Minibinder variants against the PTS EIIB type-4 domain-containing protein

The target is the PTS EIIB type-4 domain-containing protein.

Target sequence: MSVKMVRIDDRLIHGQIVAAWAKSLSIKRIWIVDDVVSKDVFITNVMKMVAPPDTELVITGTDQILKLVKEYDESDKNTLILVKYPMVAKQLFDAGLQHRELNVGGMGANAERKKLFKNISASEEEKKTLKEMQESGVKVYFQVTPNDRQTMYEEGKTC

Starting minibinder: SRPITNEELRELRAEYRRIMEQARNGELIPNPTEEQRRQLRRIYRDRRLYSAFLLEQAVEFAEELRELGMSDEDAFEHVKEFVREAEALL

Predicted structure:
Amino acid sequence: MSVKMVRIDDRLIHGQIVAAWAKSLSIKRIWIVDDVVSKDVFITNVMKMVAPPDTELVITGTDQILKLVKEYDESDKNTLILVKYPMVAKQLFDAGLQHRELNVGGMGANAERKKLFKNISASEEEKKTLKEMQESGVKVYFQVTPNDRQTMYEEGKTC
Amino acid sequence: SRPITNEELRELRAEYRRIMEQARNGELIPNPTEEQRRQLRRIYRDRRLYSAFLLEQAVEFAEELRELGMSDEDAFEHVKEFVREAEALL
């Protein structure tokens, strides 16, 4: 299976962290799924200008999820999928993504979010979405960098 | 919401340049030990890791220029110059 990781990070490209995962997993394609960023021609042009030449950068909205999940699951190009929100990750899994794991890497605090794990926060709606993914068989875990311990998400527990 | 002044632009560009120089020199954390500095230098001298960090900084710089009222066309030209300067550190 070519999809090696689905990661939530509200900064999408957290450079050092993304590079470490890309190296660890031999990533050749980064697929960003975000309805706001994908429509921002200025920012997408900046991202493409700096993208490493050995890594294909694909930036789409959620309207492309069904098509690209099928295409990328059958590809031999190792793919890292980056999203900002649990609901977008859920759409990927609901579309039949063969990779059934979710790395929760970065969800910063805001007015609607409460602490979930260390410096990661989630709203009640986001926690419900994470639970729904777990109940559908998705392994939901915390691991910021490849060298960190993997910690399973457990509803109602924080570290 | 007011247009960025030339001085504000100069200071913002200098900030991002310092960030990239600090990355290359292992100085991104405050008061690093010599061991931490050596480890960080090794990380940021890897071309792929440096390029990923530059991507992040280029996007942040671009967003700040737009938030300060610069047109997309002018902001893109400044981001191009920043990227060229940061790549010269390699």

All structures and binding changes here are computed predictions, not laboratory measurements.

Candidate 1. V79A, in binder helix 4, is predicted to destabilize the complex severely. Valine rests against target V46, whereas alanine only grazes target V46 and M49. Elsewhere, the salt bridge between binder D46 and target K23 is lost. Trimming the side chain probably leaves a gap in the hydrophobic packing. The starting design is kept.

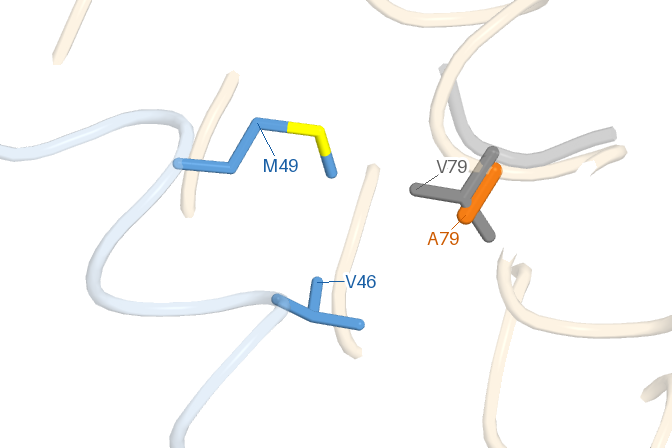
V79A beside target V46 and M49, with the old side chain in gray, the new one in orange and target residues in blue. In every panel, a dashed line is a polar contact in that particular model; a bond that most other predictions lack is treated as absent in the text.

Candidate 2. A58L, in helix 3, gives a far poorer predicted binder. The alanine lies just within reach of target V46 and V50. With leucine, the binder cannot be placed reliably on the target, so its new contacts are unknown. There may be too little room here for a larger side chain. A58 stays.

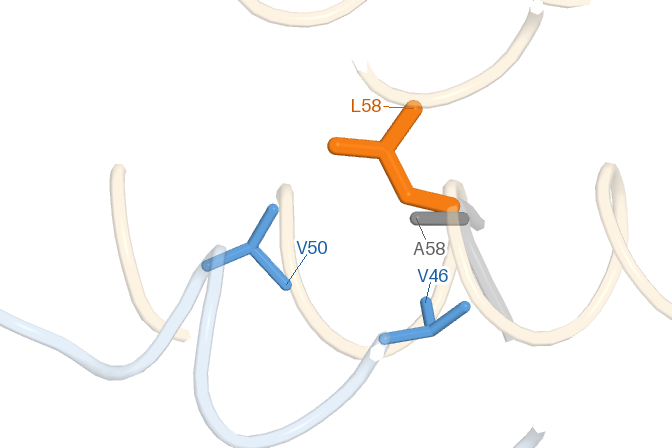
A58L with target V46 and V50.

Candidate 3. I29D, in a binder loop, is predicted to be neutral. Neither isoleucine nor aspartate makes a consistent contact with the target, which probably explains why trading a hydrophobic side chain for a charged one matters so little. The mutation is not carried forward.

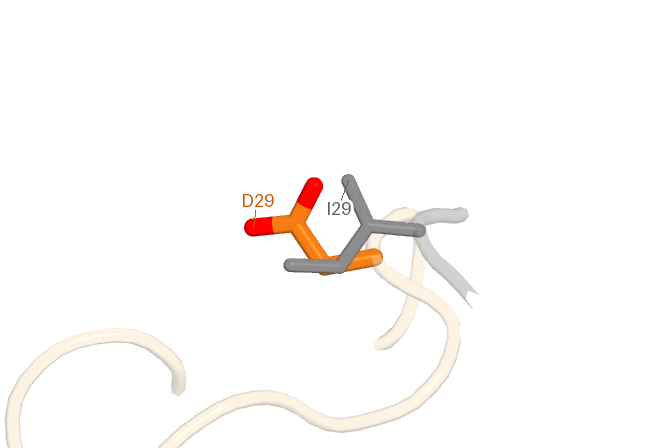
I29D, with no target residue near enough to be drawn.

Candidate 4. With L54F in helix 3 and V79M in helix 4, predicted affinity decreases sharply. Each position keeps its partner, target V50 for residue 54 and target V46 for residue 79. Binder R48 also gains packing against target D54, and binder A58 against target V50. These contacts do not explain the loss, and neither mutation can be blamed alone. Both are dropped.

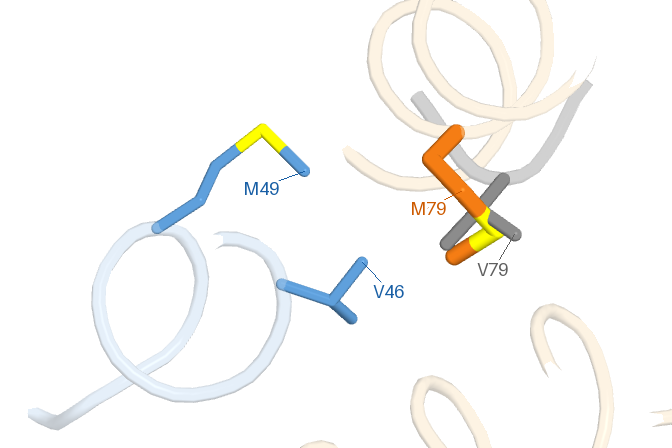
V79M with target V46 and M49.

Candidate 5. Y44Q, in helix 2, is expected to reduce affinity. The tyrosine both lies against target Q16 and hydrogen-bonds to it, while glutamine finds no lasting partner. Glutamine can form hydrogen bonds too, so the reach and flat surface of the aromatic side chain are probably what it lacks. Y44 is retained.

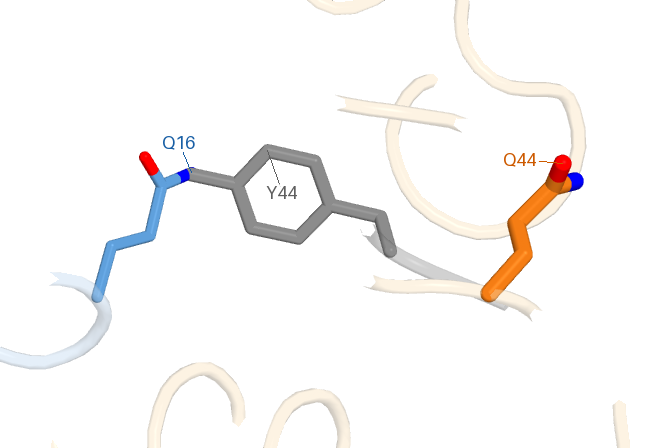
Y44Q with target Q16.

Candidate 6. F53N in helix 3 and A75V in helix 4 are together predicted to be strongly deleterious. Beforehand, binder F53 only brushes target G15, and binder A75 sits against target F42. The mutant complex is too uncertain for its contacts to be read. Asparagine and valine both favor helices less than the residues they replace, which may contribute, but their effects cannot be separated. Neither is kept.

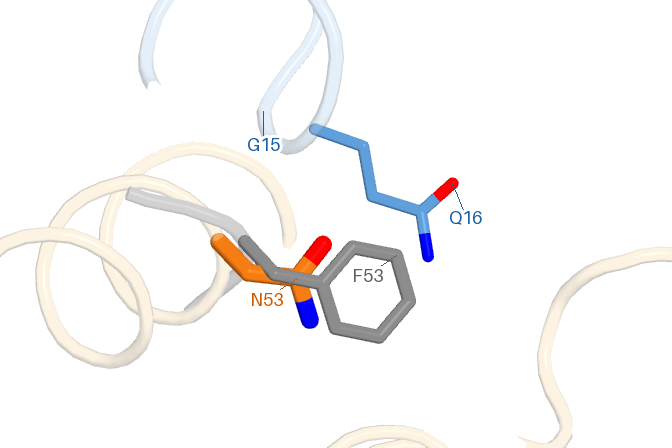
F53N with target G15 and Q16.

Candidate 7. R66L, in helix 3, is expected to reduce affinity greatly. Arginine forms a salt bridge with target D40 and also leans on target F42. The leucine variant has no dependable modelled arrangement on the target. Leucine offers nonpolar surface but cannot pair with aspartate, so loss of the charge is a plausible cause. R66 stays.

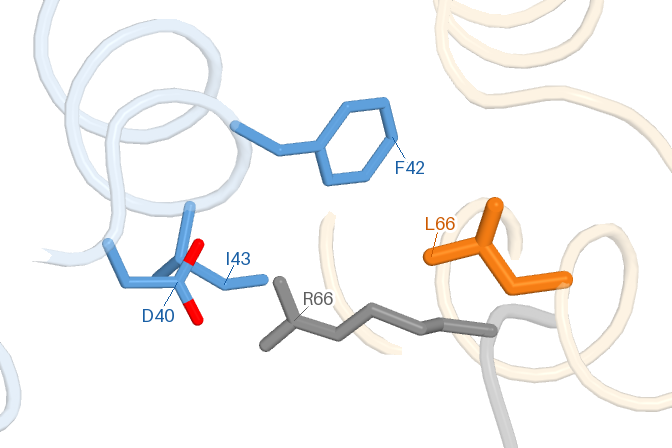
R66L with target D40, F42 and I43.

Candidate 8. E63Y, in helix 3, yields a better predicted binder. Both glutamate and tyrosine contact target I43, but an aromatic ring probably covers this hydrophobic side chain better than a carboxylate can. The gain comes even though the salt bridge from binder D46 to target K23 disappears. The E63Y variant becomes the best design so far.

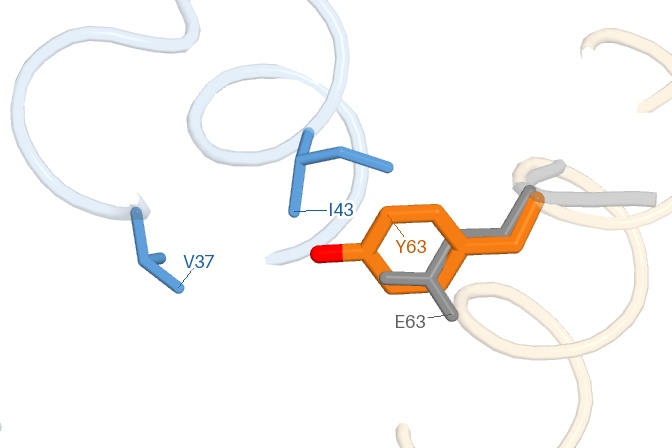
E63Y with target V37 and I43.

Candidate 9. R48L, in helix 3, leaves predicted affinity essentially unchanged. Arginine forms a salt bridge with target D54 but also sits near the positive charge of target K28. Leucine instead nestles against target A22, K23 and P52, and binder D46 regains its salt bridge with target K23. The lost attraction, relieved repulsion and new contacts may roughly cancel. The candidate is not adopted.

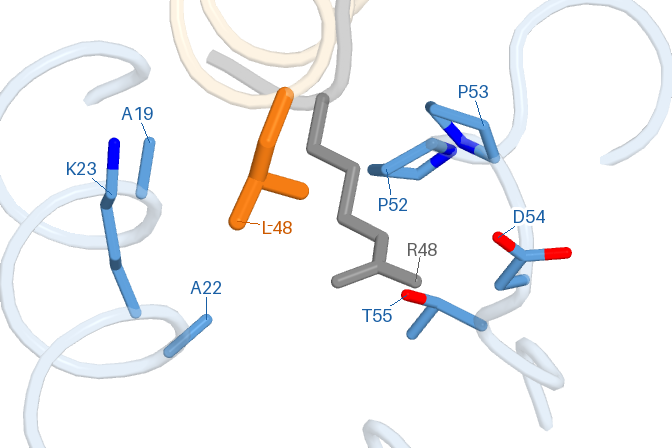
R48L with target A19, A22, K23 and P52 through T55.

Candidate 10. K80R, in helix 4, is predicted to be neutral. Lysine and arginine both lie along target M49. Each has a long aliphatic stem and a positive tip, so they seem to serve this contact equally well. The best design so far keeps K80.

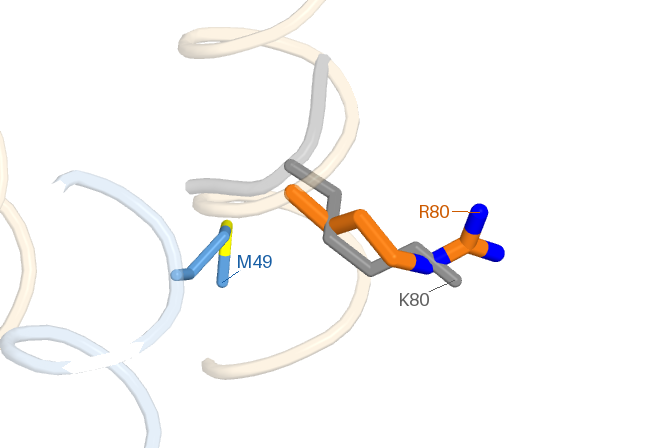
K80R with target M49.

Candidate 11. V59L, in helix 3, makes no appreciable difference to predicted affinity. Valine contacts target M47, and leucine reaches target I13 and V46 as well. Meanwhile, binder A52 gains a contact with target G15, and binder S51 loses its contact with target P52. The site appears to tolerate the larger side chain without profiting from it. V59 is retained.

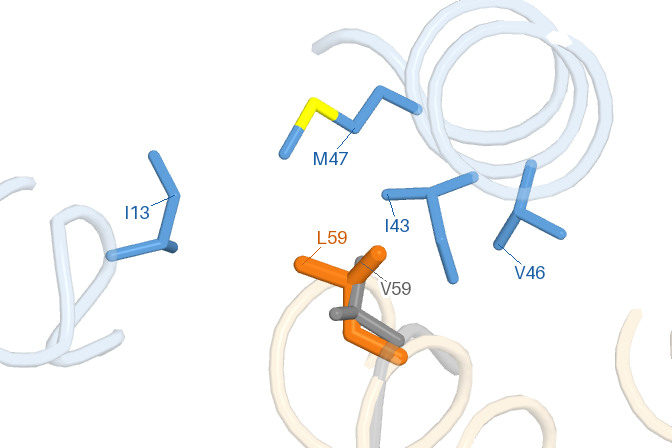
V59L with target I13, I43, V46 and M47.

Candidate 12. Y63D produces a much poorer predicted binder than the best design so far. Tyrosine lies against target I43, which the short aspartate scarcely reaches. Both acidic residues tried at this helix 3 position fare worse than tyrosine, suggesting that this nonpolar patch prefers a large, uncharged partner. Y63 stays.

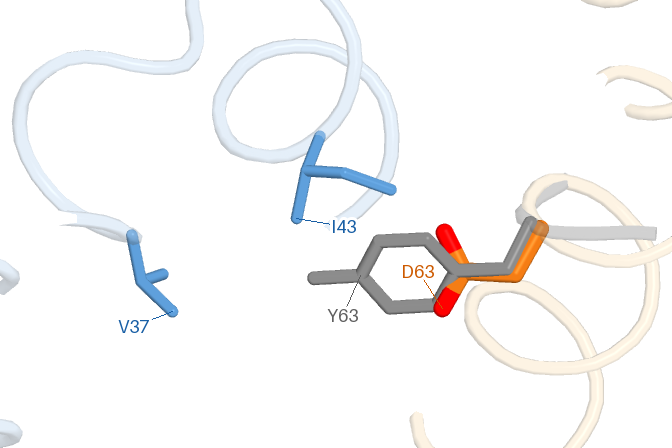
Y63D with target V37 and I43.

Candidate 13. F76V, in helix 4, is predicted to destabilize the complex. Phenylalanine spans target F42, N45, V46 and M49, while valine reaches only F42. Binder R66 also loses its packing against target F42, although binder V79 picks up target M49. The broad ring seems to bridge successive turns of the target helix in a way valine cannot. The mutation is dropped.

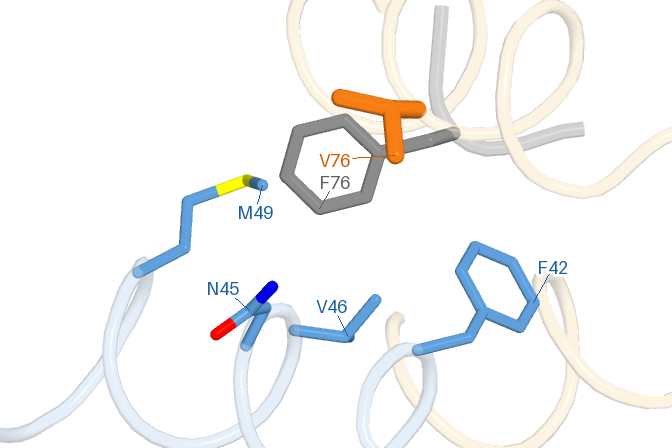
F76V with target F42, N45, V46 and M49.

Candidate 14. With L49V, in helix 3, predicted affinity increases. Leucine touches target A19 and K23. Valine keeps only the A19 contact, while binder A52 gains one with target G15. A shorter side chain may let this end of the helix settle more comfortably, though the same G15 contact appears in candidate 11 without a net benefit. L49V joins E63Y in the best design so far.

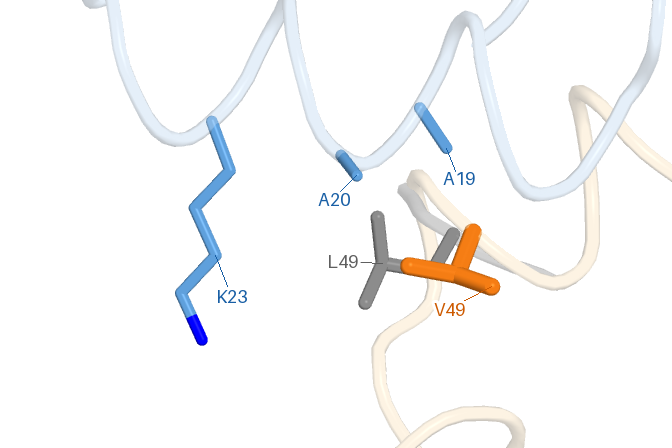
L49V with target A19, A20 and K23.

Candidate 15. R48L and A52Y, both in helix 3, are together expected to enhance affinity. Beforehand, binder R48 hydrogen-bonds to target T55 and the backbone of target I27, while lying near the like charge of target K28. Leucine exchanges these for packing against target K23. Binder A52 contacts only target G15 and A19, whereas tyrosine extends to target V18, A22, I30 and P52 as well, apparently filling a largely nonpolar hollow. The neutral result for R48L in candidate 9 points toward the tyrosine as the main contributor, but that background differs and A52Y is not tested alone. Both mutations are carried forward.

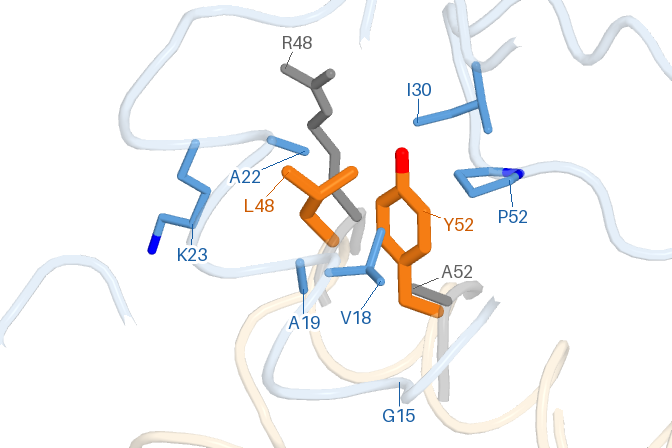
A52Y and R48L with target G15, V18, A19, A22, K23, I30 and P52.

Candidate 16. The combination of F53H in helix 3 and A75M in helix 4 is predicted to be deleterious. Histidine, like phenylalanine, makes only glancing contact with target G15, and methionine, like alanine, rests on target F42. The unchanged partners offer no explanation. As in candidate 6, the two positions change together, so the cost cannot be assigned to either. Neither mutation is kept.

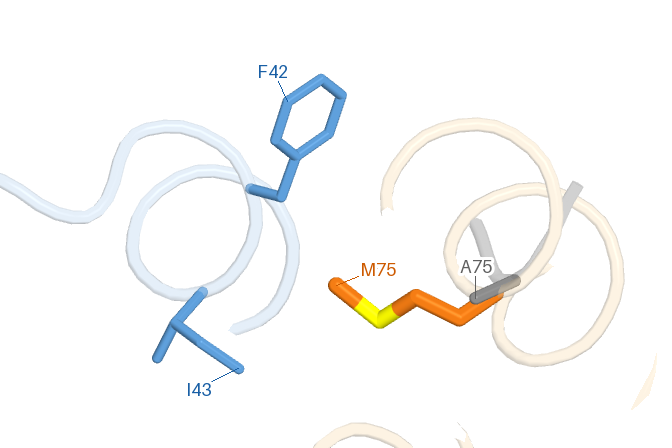
A75M with target F42 and I43.

The best design overall is candidate 15, which carries R48L, L49V, A52Y and E63Y. It is a far better predicted binder than the starting design, and its interface is modelled with confidence.

Final sequence: SRPITNEELRELRAEYRRIMEQARNGELIPNPTEEQRRQLRRIYRDRLVYSYFLLEQAVEFAYELRELGMSDEDAFEHVKEFVREAEALL

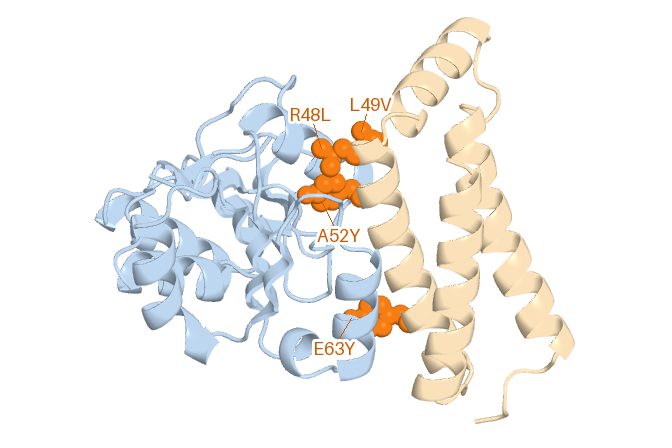
The final complex, with the target in pale blue, the binder in pale orange and side chains that differ from the start as orange spheres.

The predictions favor a binder that lays a well-fitted hydrophobic face, here helices 3 and 4, along the target helix bearing F42, I43, V46, M47, M49 and V50. Aromatic side chains suit binder position 63, over target I43, and position 76, which reaches from target F42 to M49. Valine suits position 79, against target V46. Position 59 accepts valine or leucine, and position 80 lysine or arginine. Around target G15 to K23, the favored binder combination is tyrosine at 52, a compact valine at 49 and leucine at 48.

Among polar contacts, the predictions favor keeping binder Y44 against target Q16 and binder R66 paired with target D40. The final model also has salt bridges from binder E56 to target R11 and from binder D46 to target K23, and binder L55 against target I13, M47 and V50, although no candidate mutates these positions.

The predictions argue against smaller side chains at binder positions 76 and 79, acidic residues at 63, leucine at 58 or 66, and glutamine at 44. They also disfavor the paired changes tried at 54 and 79 and at 53 and 75. Extra bulk or extra contacts alone do not ensure higher predicted affinity, and each side chain appears to need a size that matches the space the target leaves for it.